The target was a tetratricopeptide repeat protein from Streptomyces: METLRGAHDQLLARKDLRMAARVRVAIGAAHDHLGETDEAVRALREGAAALRDEEATHYEAQALVALADIQERAQGDPQEVRAHLERALEIYEAGGSPRAGELRERLTGGDDVTG

The starting antibody Fv, with heavy (HC) and light (LC) chains each numbered sequentially, was: VH: QVQLQQSGAELVKPGASVKLSCKASGYDFTDYSIYWVKQRPGQGLEWIGEIYPEEDSTNFNEKFKSKATLTVDKSSSTAYMQLSSLTSEDSAVYYCTRSARRRYWGQGTLVTVSA VL: DIQMTQSPASLSVSVGETVTITCRASENVSKYLAWYQQKQGKSPQLLVYASSTLADGVPSRFSGSGSGTQYSLKINSLQSEDFGSYYCQHTVARPWTFGGGTKLEIK

Structure prediction before any mutation:
């Protein structure tokens, strides 16, 4: 964890905002592996928002799906989960990604499936 | 239909070990973690720990870290919990459940530790 | 670990009454708070998650509320099938600890 936070701070200092956002997402994943759900959710939210600001929409969609998966497993707010998946679906549909079909099914029928 | 079928009741001697099983059906076993709960007679619920079948990784309540070992067999969609160095304090019903938005619970396995 | 203090430990009530059970966490659980019902000899069953979201098939007489460290389960117009034990559980960090339980008995 300390290595990731150090890398994040250095990337921010260099104004490499796209890579800093990707490291923020990795910090979220590390929190999840440690069982620290609230910290994981916070880091993933911040990372996804930063990726959106940098127009890194492919990485934003991946972060949002990861965020939704974590929140579902922890029985988090279902309206927030749905909002994340809907945004990821918008991105995948605009890009013609085959992942769009899976998300459509998840949003319309699969209430327990994470993909 | 999602089901978690647990192994039958166990009568064991102090100092022995026992291995409990939890067979999952009705969903993709690797999509969700399984966690285990202890309930002593007339007592509340204690979270023991969880296992992620895809990664074979675990998180434990510190109280149970030296008592319980969690494993999975992906080919049979079965999670296992081994309890070691049994004492009368380990006499309880043990439940498995799936870590998803919906919590499907096994029926419980009674373990009785008796001289 | 986050301790969950549930009250009351037991409660004697009549059918038709309204019941409130409370759960206090030792630190913020950010609405990662679930309520379970357990009938004698049965597995726990999910009633509420995310503080206030009813699980599928749960009657609307059940409602959850709260944020931060203070959460409540309310049962309006109690029915005979509602007697049993109730537990809160947080899922904000591992371990996912439970409250001590509330036994709801017929008066």
């Amino acid at each position: 964890m300390e290595t990731l936070r150090g890398a994040h701070d250095q990337l921010l200092a260099r104004k490499d905002l796209r890579m800093a956002a990707r490291v923020r997402v990795a910090i979220g994943a590390a929190h999840d592996h440690l069982g620290e759900t609230d910290e994981a959710v916070r880091a993933l939210r911040e990372g996804a928002a930063a990726l959106r600001d940098e127009e890194a929409t492919h990485y934003e969609a991946q972060a949002l799906v990861a965020l939704a998966d974590i929140q579902e497993r922890a029985q988090g707010d279902p309206q927030e989960v749905r909002a994340h998946l809907e945004r990821a679906l918008e991105i995948y549909e605009a890009g013609g990604s085959p992942r769009a079909g899976e998300l459509r099914e998840r949003l319309t029928g699969g209430d327990d499936v994470t993909g | 239909q999602v089901q978690l079928q647990q192994s039958g009741a166990e009568l064991v001697k102090p100092g022995a070990s026992v291995k409990l099983s939890c067979k999952a059906s009705g969903y993709d076993f690797t999509d969700y973690s399984i966690y285990w709960v202890k309930q002593r007679p007339g007592q509340g619920l204690e979270w023991i720990g969880e296992i992620y079948p895809e990664e074979d990784s675990t998180n434990f309540n510190e109280k149970f870290k030296s008592k319980a070992t969690l494993t999975v067999d992906k080919s049979s969609s079965t999670a296992y919990m081994q309890l070691s160095s049994l004492t009368s304090e380990d006499s309880a019903v043990y439940y498995c459940t799936r870590s998803a938005r919906r919590r499907y619970w096994g029926q419980g396995t009674l373990v009785t530790v008796s001289a | 670990d986050i301790q969950m203090t549930q009250s009351p430990a037991s409660l004697s009530v009549s059918v038709g009454e309204t019941v409130t059970i409370t759960c206090r966490a030792s630190e913020n659980v950010s609405k990662y708070l679930a309520w379970y019902q357990q009938k004698q000899g049965k597995s726990p069953q999910l009633l509420v998650y995310a503080s206030s979201t009813l699980a599928d098939g749960v009657p609307s007489r059940f409602s959850g509320s709260g944020s931060g460290t203070q959460y409540s389960l309310k049962i309006n117009s109690l029915q005979s099938e509602d007697f049993g034990s109730y537990y809160c559980q947080h899922t904000v960090a591992r371990p996912w600890t439970f409250g001590g339980g509330t036994k709801l008995e017929i008066k």

All structures and binding effects were model predictions, and experiments might show otherwise.

## Trial 1: LC 50 and 93

LC p.Ala50Lys + LC p.Ala93Thr scored far below the starting sequence and could not be placed reliably on the target. In CDR-L2, Ala50 had formed a backbone hydrogen bond with target Gln75 and rested against Gly76, whereas LC Ala93 had made little contact. Lysine may have been too long for so close an approach, but neither substitution was tested alone.

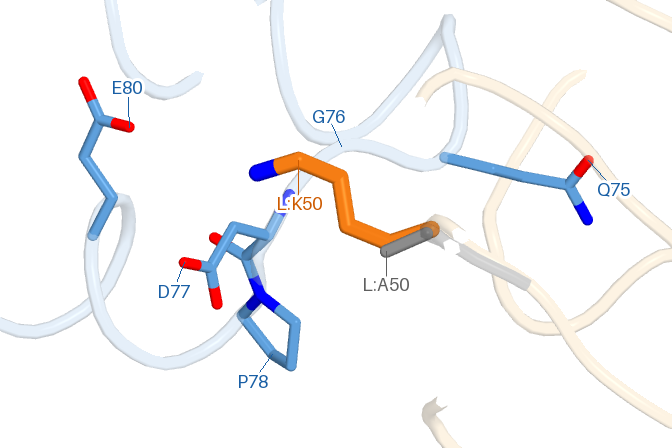
LC p.Ala50Lys (old side chain gray, new orange) beside target Gln75, Gly76 and Pro78 (blue). In every panel, a dashed line is a polar contact in that particular model; the description keeps to bonds found in a majority of the models.

## Trial 2: HC 98 and LC 32

Predicted binding was greatly reduced by HC p.Arg98Tyr + LC p.Tyr32Asn, and no dependable complex emerged. HC Arg98 had supplied a salt bridge to target Asp112, while LC Tyr32 had covered target Ala74 and Gly76. Losing either the positive charge or the broad aromatic surface could have been responsible.

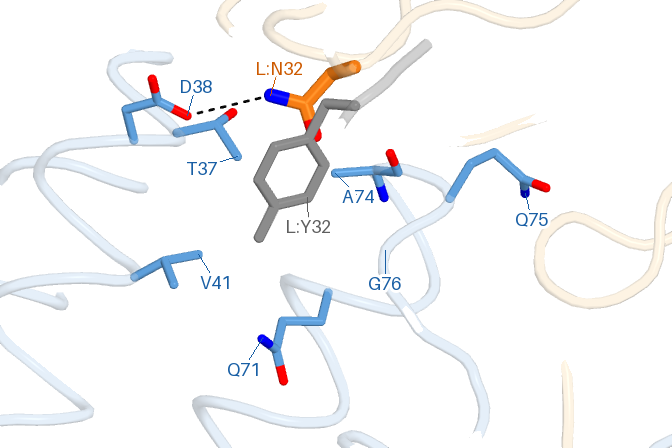
LC p.Tyr32Asn near target Ala74, Gln75 and Gly76.

## Trial 3: HC 101 and 104, LC 96

HC p.Arg101Ile + HC p.Tyr104Asp + LC p.Trp96Phe produced a large predicted loss, leaving the binding mode uncertain. Isoleucine could not reproduce the salt bridge from HC Arg101 to target Asp111, and HC Asp104 introduced a potentially repulsive charge where tyrosine had grazed target Asp112. Phenylalanine also shrank the LC ring that had met target Ala74.

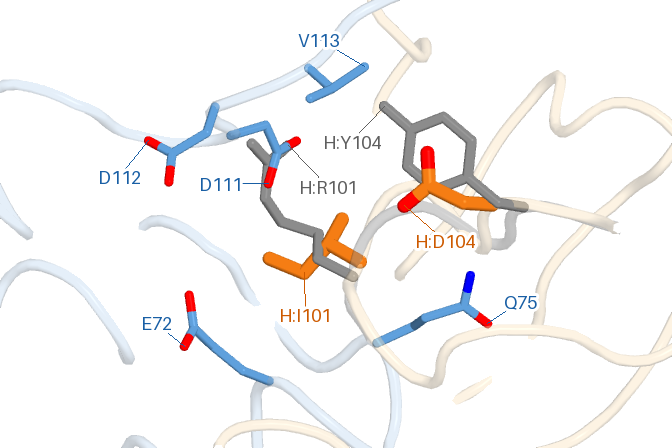
HC p.Arg101Ile + HC p.Tyr104Asp with target Glu72, Gln75, Asp111 and Asp112.

## Trial 4: HC 99 and 102

With HC p.Ser99Gly + HC p.Arg102Gln, predicted affinity fell sharply and no convincing orientation was found. The earlier contacts explained little, since HC Ser99 had only brushed target Arg73, and HC Arg102 target Asp111 and Asp112. A more flexible CDR-H3 or weaker attraction to those acids may have contributed.

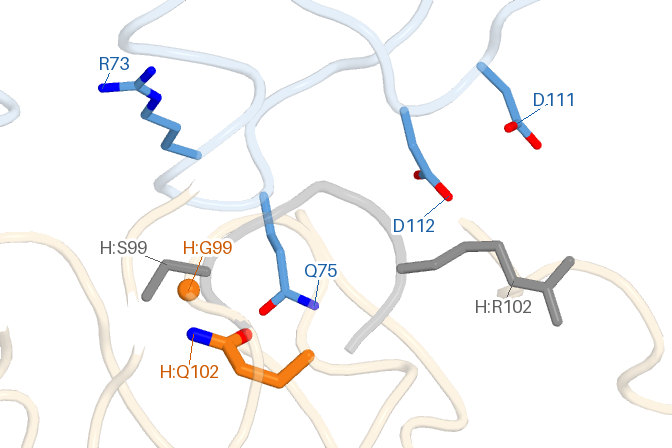
HC p.Ser99Gly + HC p.Arg102Gln overlaid on the earlier pose, near target Arg73, Asp111 and Asp112.

## Trial 5: LC 93

LC p.Ala93Asn produced a large predicted gain and became the parent sequence. Alanine had scarcely reached target Gly35 and Thr37. Asparagine lay against target Glu36 and hydrogen-bonded to the backbones of Thr37 and Asp38 and to the Asp38 side chain, while neighboring LC Val92 rearranged its backbone bonds. A short amide, able to both donate and accept hydrogen bonds, apparently suited this polar junction of loop and helix.

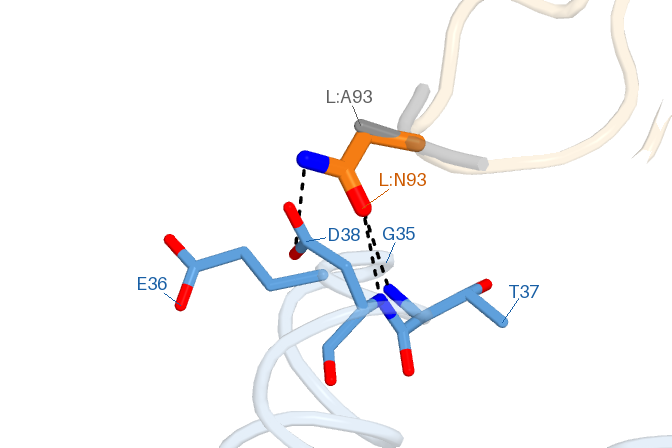
LC p.Ala93Asn beside target Gly35, Glu36, Thr37 and Asp38.

## Trial 6: HC 32 and 101, LC 92

HC p.Tyr32Asn + HC p.Arg101Leu + LC p.Val92Thr scored below the parent sequence. HC Arg101, which in this parent formed a salt bridge and a backbone bond with target Glu72, gave way to a leucine that contacted target Gln75. HC Arg98 also lost its bridge to target Asp112. HC Asn32 made no lasting contact and LC Thr92 kept the backbone bond to target Thr37, so weaker charge pairing seemed the likeliest cause.

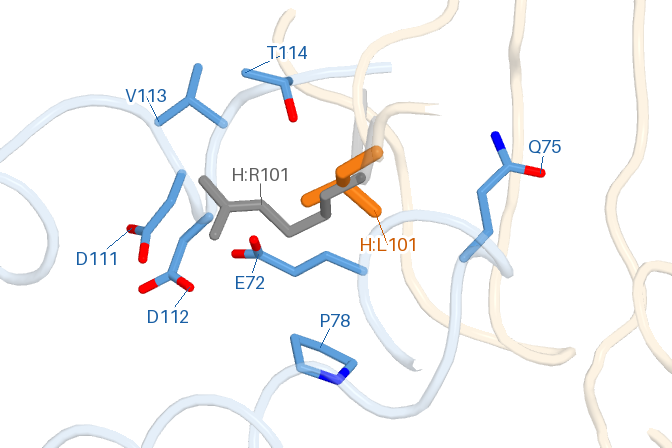
HC p.Arg101Leu among target Glu72, Gln75, Asp111 and Asp112.

## Trial 7: HC 100 and LC 92

Predicted binding was improved by HC p.Ala100Gly + LC p.Val92Leu, and both were carried forward. HC Gly100 formed a backbone hydrogen bond with target Arg73, replacing alanine's marginal contacts. LC Leu92 retained the bond to target Thr37 and, being longer than valine, also packed against Thr37 and Asp38. HC Arg101 gained a bond to the backbone of target Gly110. The benefit could not be assigned to either substitution.

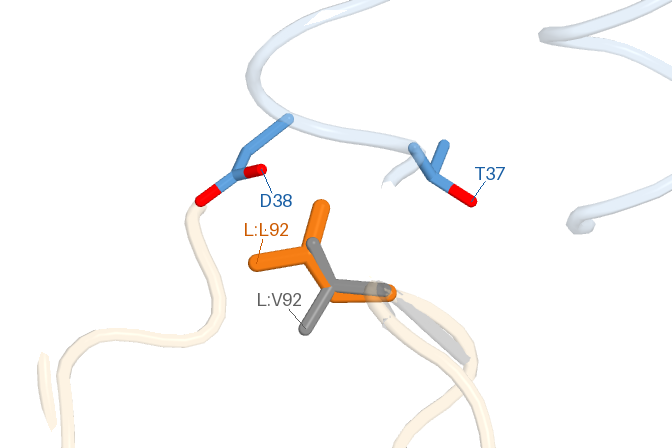
LC p.Val92Leu next to target Thr37 and Asp38.

## Trial 8: HC 101, LC 32 and 93

HC p.Arg101Tyr + LC p.Tyr32Glu + LC p.Asn93Tyr was predicted to be severely damaging and gave no reliable complex. It removed the HC arginine that reached target Gly110 and Asp112, the LC ring over target Ala74 and Gly76, and the LC amide bonded to target Thr37 and Asp38. The new glutamate may also have been repelled by this acidic surface.

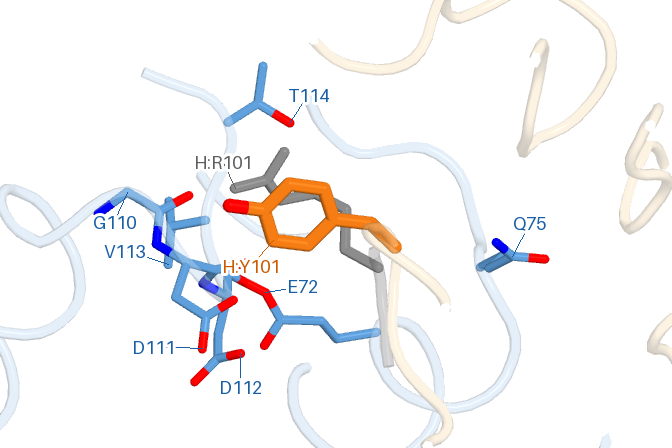
HC p.Arg101Tyr overlaid on the earlier pose, with target Glu72, Gln75, Gly110 and Asp112.

## Trial 9: LC 93

Predicted affinity fell steeply with LC p.Asn93Gly. Lacking a side chain, glycine only skimmed target Gly35 and Thr37, and the amide's hydrogen bonds disappeared. Farther away, HC Arg101 lost its bond to target Gly110 and HC Arg102 its salt bridge to target Asp111. Like trial 5, this single substitution suggested that LC Asn93 anchored the interface.

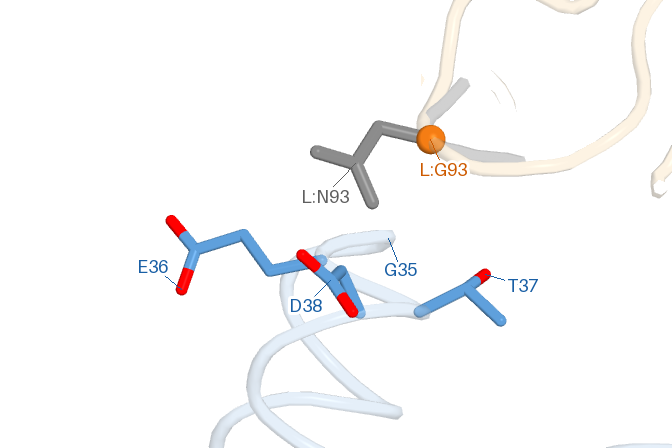
LC p.Asn93Gly alongside target Gly35 to Asp38.

## Trial 10: HC 27

HC p.Tyr27Asn left predicted binding essentially unchanged and was not retained. Neither residue made persistent contact with the target from this CDR-H1 position, which probably explained why a small amide could replace an aromatic ring.

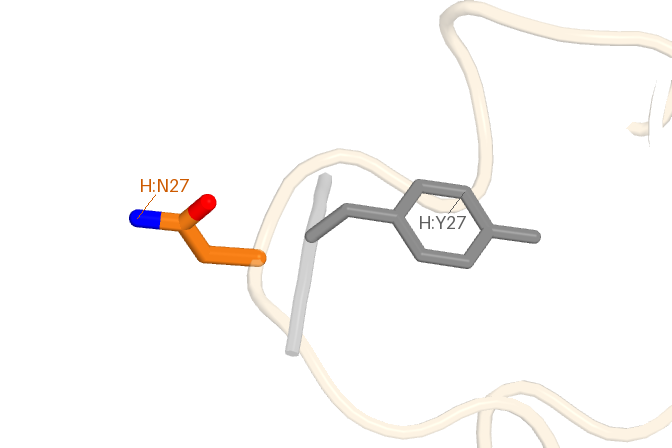
HC p.Tyr27Asn, with no target residue close enough to be drawn.

## Trial 11: HC 32 and 100

HC p.Tyr32Glu + HC p.Gly100Ile was predicted to be tolerated, with no advantage to carry forward. Glutamate gave up the tyrosine's hydrogen bond and packing with target Asp112. Isoleucine exchanged the glycine's backbone bond to target Arg73 for packing against Glu72, and HC Arg101 lost its bonds to target Glu72, Gln75 and Gly110. Either the new packing compensated or those bonds had contributed little.

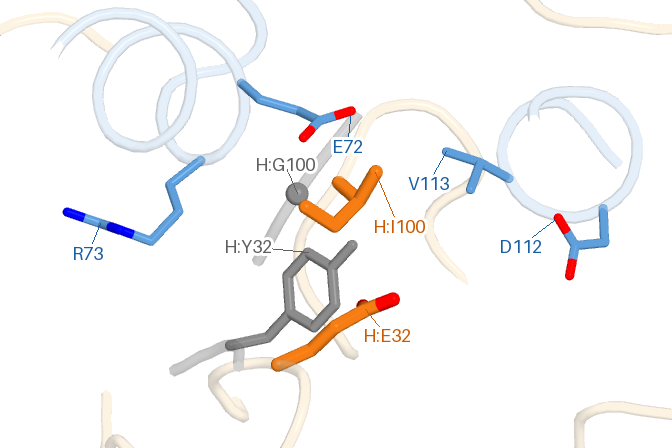
HC p.Tyr32Glu + HC p.Gly100Ile near target Glu72, Arg73 and Asp112.

## Trial 12: HC 59 and 103, LC 93

A large predicted loss followed HC p.Asn59Ser + HC p.Arg103Ser + LC p.Asn93Lys. HC position 59 remained peripheral, but HC Ser103 lost the arginine's hydrogen bonds to target Gln75 and the Arg73 backbone. LC Lys93 made only glancing contacts in place of the amide's bonds to target Thr37 and Asp38. New contacts from other residues to target Arg73 and Gln75 evidently did not compensate.

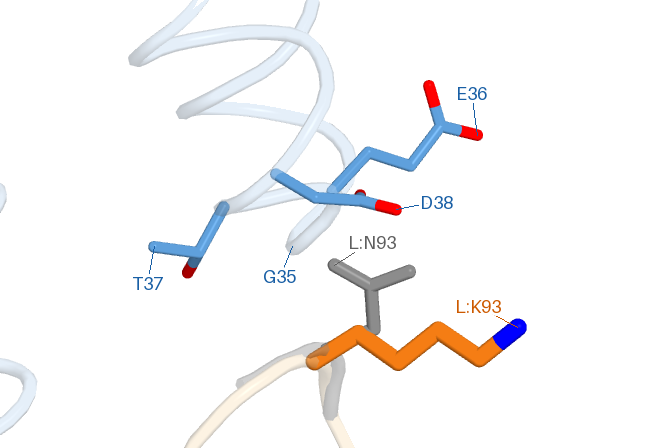
LC p.Asn93Lys beside target Glu36, Thr37 and Asp38.

## Trial 13: HC 102 and LC 93

HC p.Arg102Lys + LC p.Asn93Lys scored far below the parent sequence. HC Lys102 still lay against target Asp111 but lost the salt bridge and the bond to target Gly110, and HC Gly100 released target Arg73. LC Lys93 merely grazed target Gly35. Although never tested alone, lysine here again failed to pair with target Glu36 or Asp38, suggesting that hydrogen-bond geometry mattered more than opposite charge.

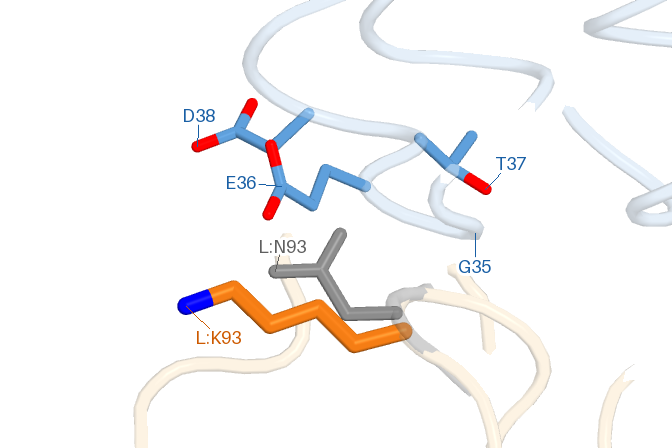
LC p.Asn93Lys with target Gly35 to Asp38.

## Trial 14: HC 100, LC 92 and 94

Predicted binding was strongly reduced by HC p.Gly100Met + LC p.Leu92Tyr + LC p.Arg94Leu, and the complex could not be modelled with confidence. LC Arg94 had hydrogen-bonded to target Gly35 through its backbone and to Thr37 through its side chain, a role leucine could not fully take over. Tyrosine may have crowded target Thr37 and Asp38. Bulk at HC 100 seemed less suspect, given the tolerance of isoleucine in trial 11.

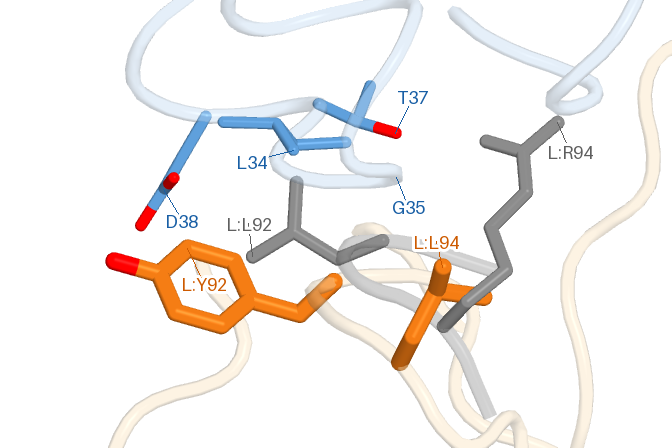
LC p.Leu92Tyr + LC p.Arg94Leu overlaid on the earlier pose, near target Gly35, Thr37 and Asp38.

## Trial 15: HC 101

HC p.Arg101Lys scored about level with the parent sequence, which was kept. Lysine preserved the backbone bonds to target Glu72 and Gln75 and lost the bond to Gly110, but added a salt bridge to Glu72 and a backbone bond to Asp112. Either long, positively charged side chain thus appeared to fit among these acids.

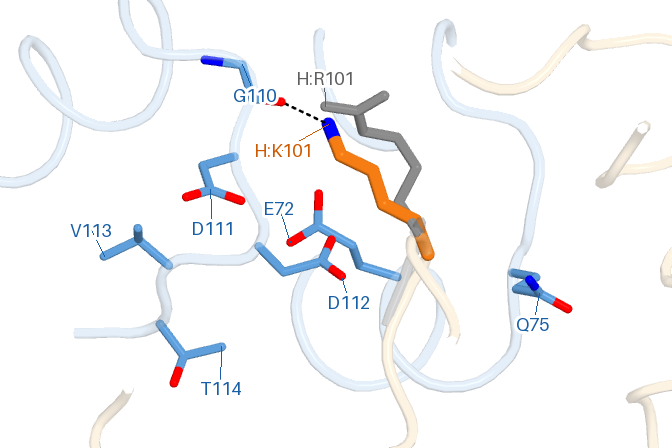
HC p.Arg101Lys among target Glu72, Gln75, Asp111 and Asp112.

## Trial 16: HC 59 and LC 34

Predicted affinity hardly moved with HC p.Asn59Thr + LC p.Ala34Gln, and neither was adopted. HC Thr59 stayed at the margin, near target His33. LC Gln34 packed against target Gln75 and bonded to its backbone, which alanine had not done. Losses between HC Tyr32 and target Asp112, and between HC Arg101 and target Gly110, may have offset this.

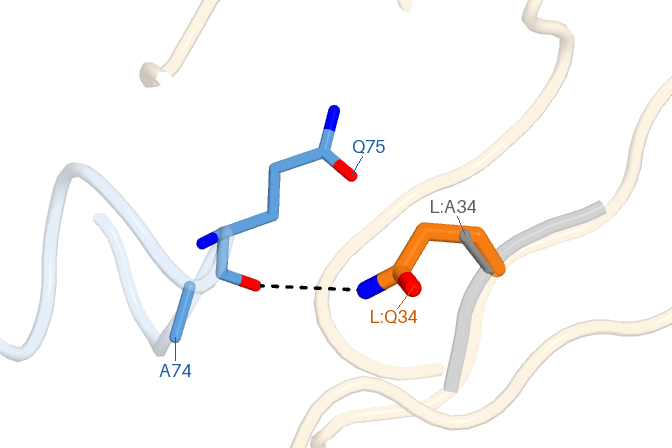
LC p.Ala34Gln next to target Ala74 and Gln75.

## Trial 17: HC 28, 52 and 99

HC p.Asp28Thr + HC p.Tyr52Arg + HC p.Ser99Gln was predicted to be advantageous and was retained. Where tyrosine had made only slight contact, Arg52 in CDR-H2 packed against target Asp32, formed a salt bridge with it and bonded to its backbone. HC Thr28 and Gln99 made little or no contact, making arginine the plausible, though unisolated, contributor. The gain came despite HC Arg52 and LC Arg94 lying near the like-charged target Arg73, whose bond to HC Gly100 was lost.

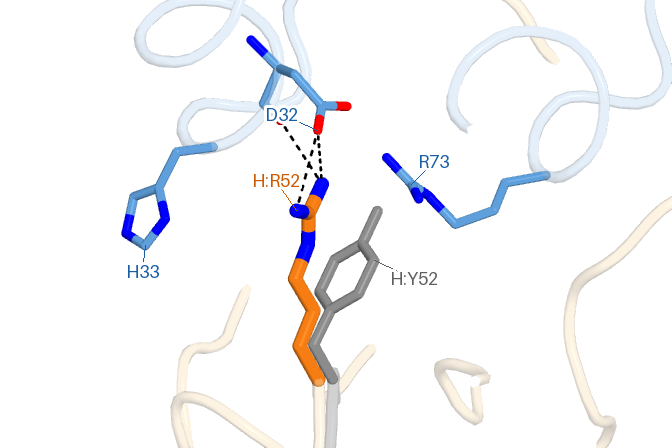
HC p.Tyr52Arg beside target Asp32, His33 and Arg73.

## The resulting design and the target's preferences

The best design, from trial 17, scored far above the start and carried HC p.Asp28Thr + HC p.Tyr52Arg + HC p.Ser99Gln + HC p.Ala100Gly + LC p.Val92Leu + LC p.Ala93Asn. Its interface was modelled with confidence.

Its sequence was: VH: QVQLQQSGAELVKPGASVKLSCKASGYTFTDYSIYWVKQRPGQGLEWIGEIRPEEDSTNFNEKFKSKATLTVDKSSSTAYMQLSSLTSEDSAVYYCTRQGRRRYWGQGTLVTVSA VL: DIQMTQSPASLSVSVGETVTITCRASENVSKYLAWYQQKQGKSPQLLVYASSTLADGVPSRFSGSGSGTQYSLKINSLQSEDFGSYYCQHTLNRPWTFGGGTKLEIK

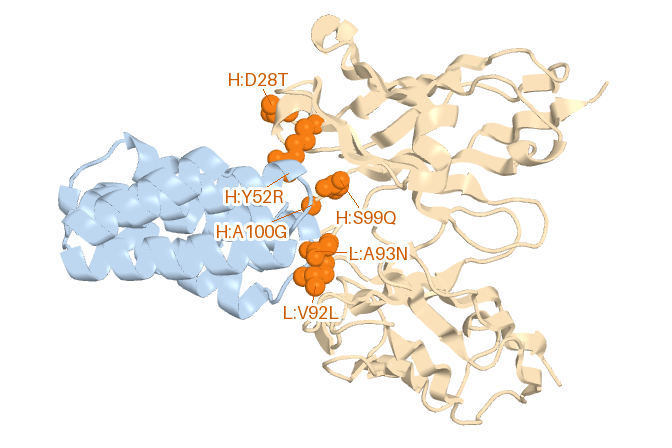
The whole final complex, with the target pale blue, the binder pale orange and side chains that differ from the start as orange spheres.

The predictions most clearly favored asparagine at LC 93, hydrogen-bonded to target Thr37 and Asp38 and flanked in the best design by aliphatic LC Leu92 and hydrogen-bonding LC Arg94. They also favored basic side chains facing the target's acids: HC Arg98 and Arg102 at target Asp111 and Asp112, arginine or lysine at HC 101, and probably HC Arg52 at target Asp32. Target Arg73 to Pro78 was held by HC Arg103, small LC Ala50, LC Thr53 and Thr91, and the rings of LC Tyr32, Tyr49 and Trp96, although none of these was varied alone.

The predictions argued against alanine or glycine at LC 93. On the weaker evidence of combined substitutions, they also disfavored lysine or tyrosine there, bulk at LC 50, loss of the LC Tyr32 ring and uncharged replacements for the CDR-H3 arginines. HC 27, 32, 59 and 100 appeared more permissive, and an added contact did not by itself ensure a predicted gain.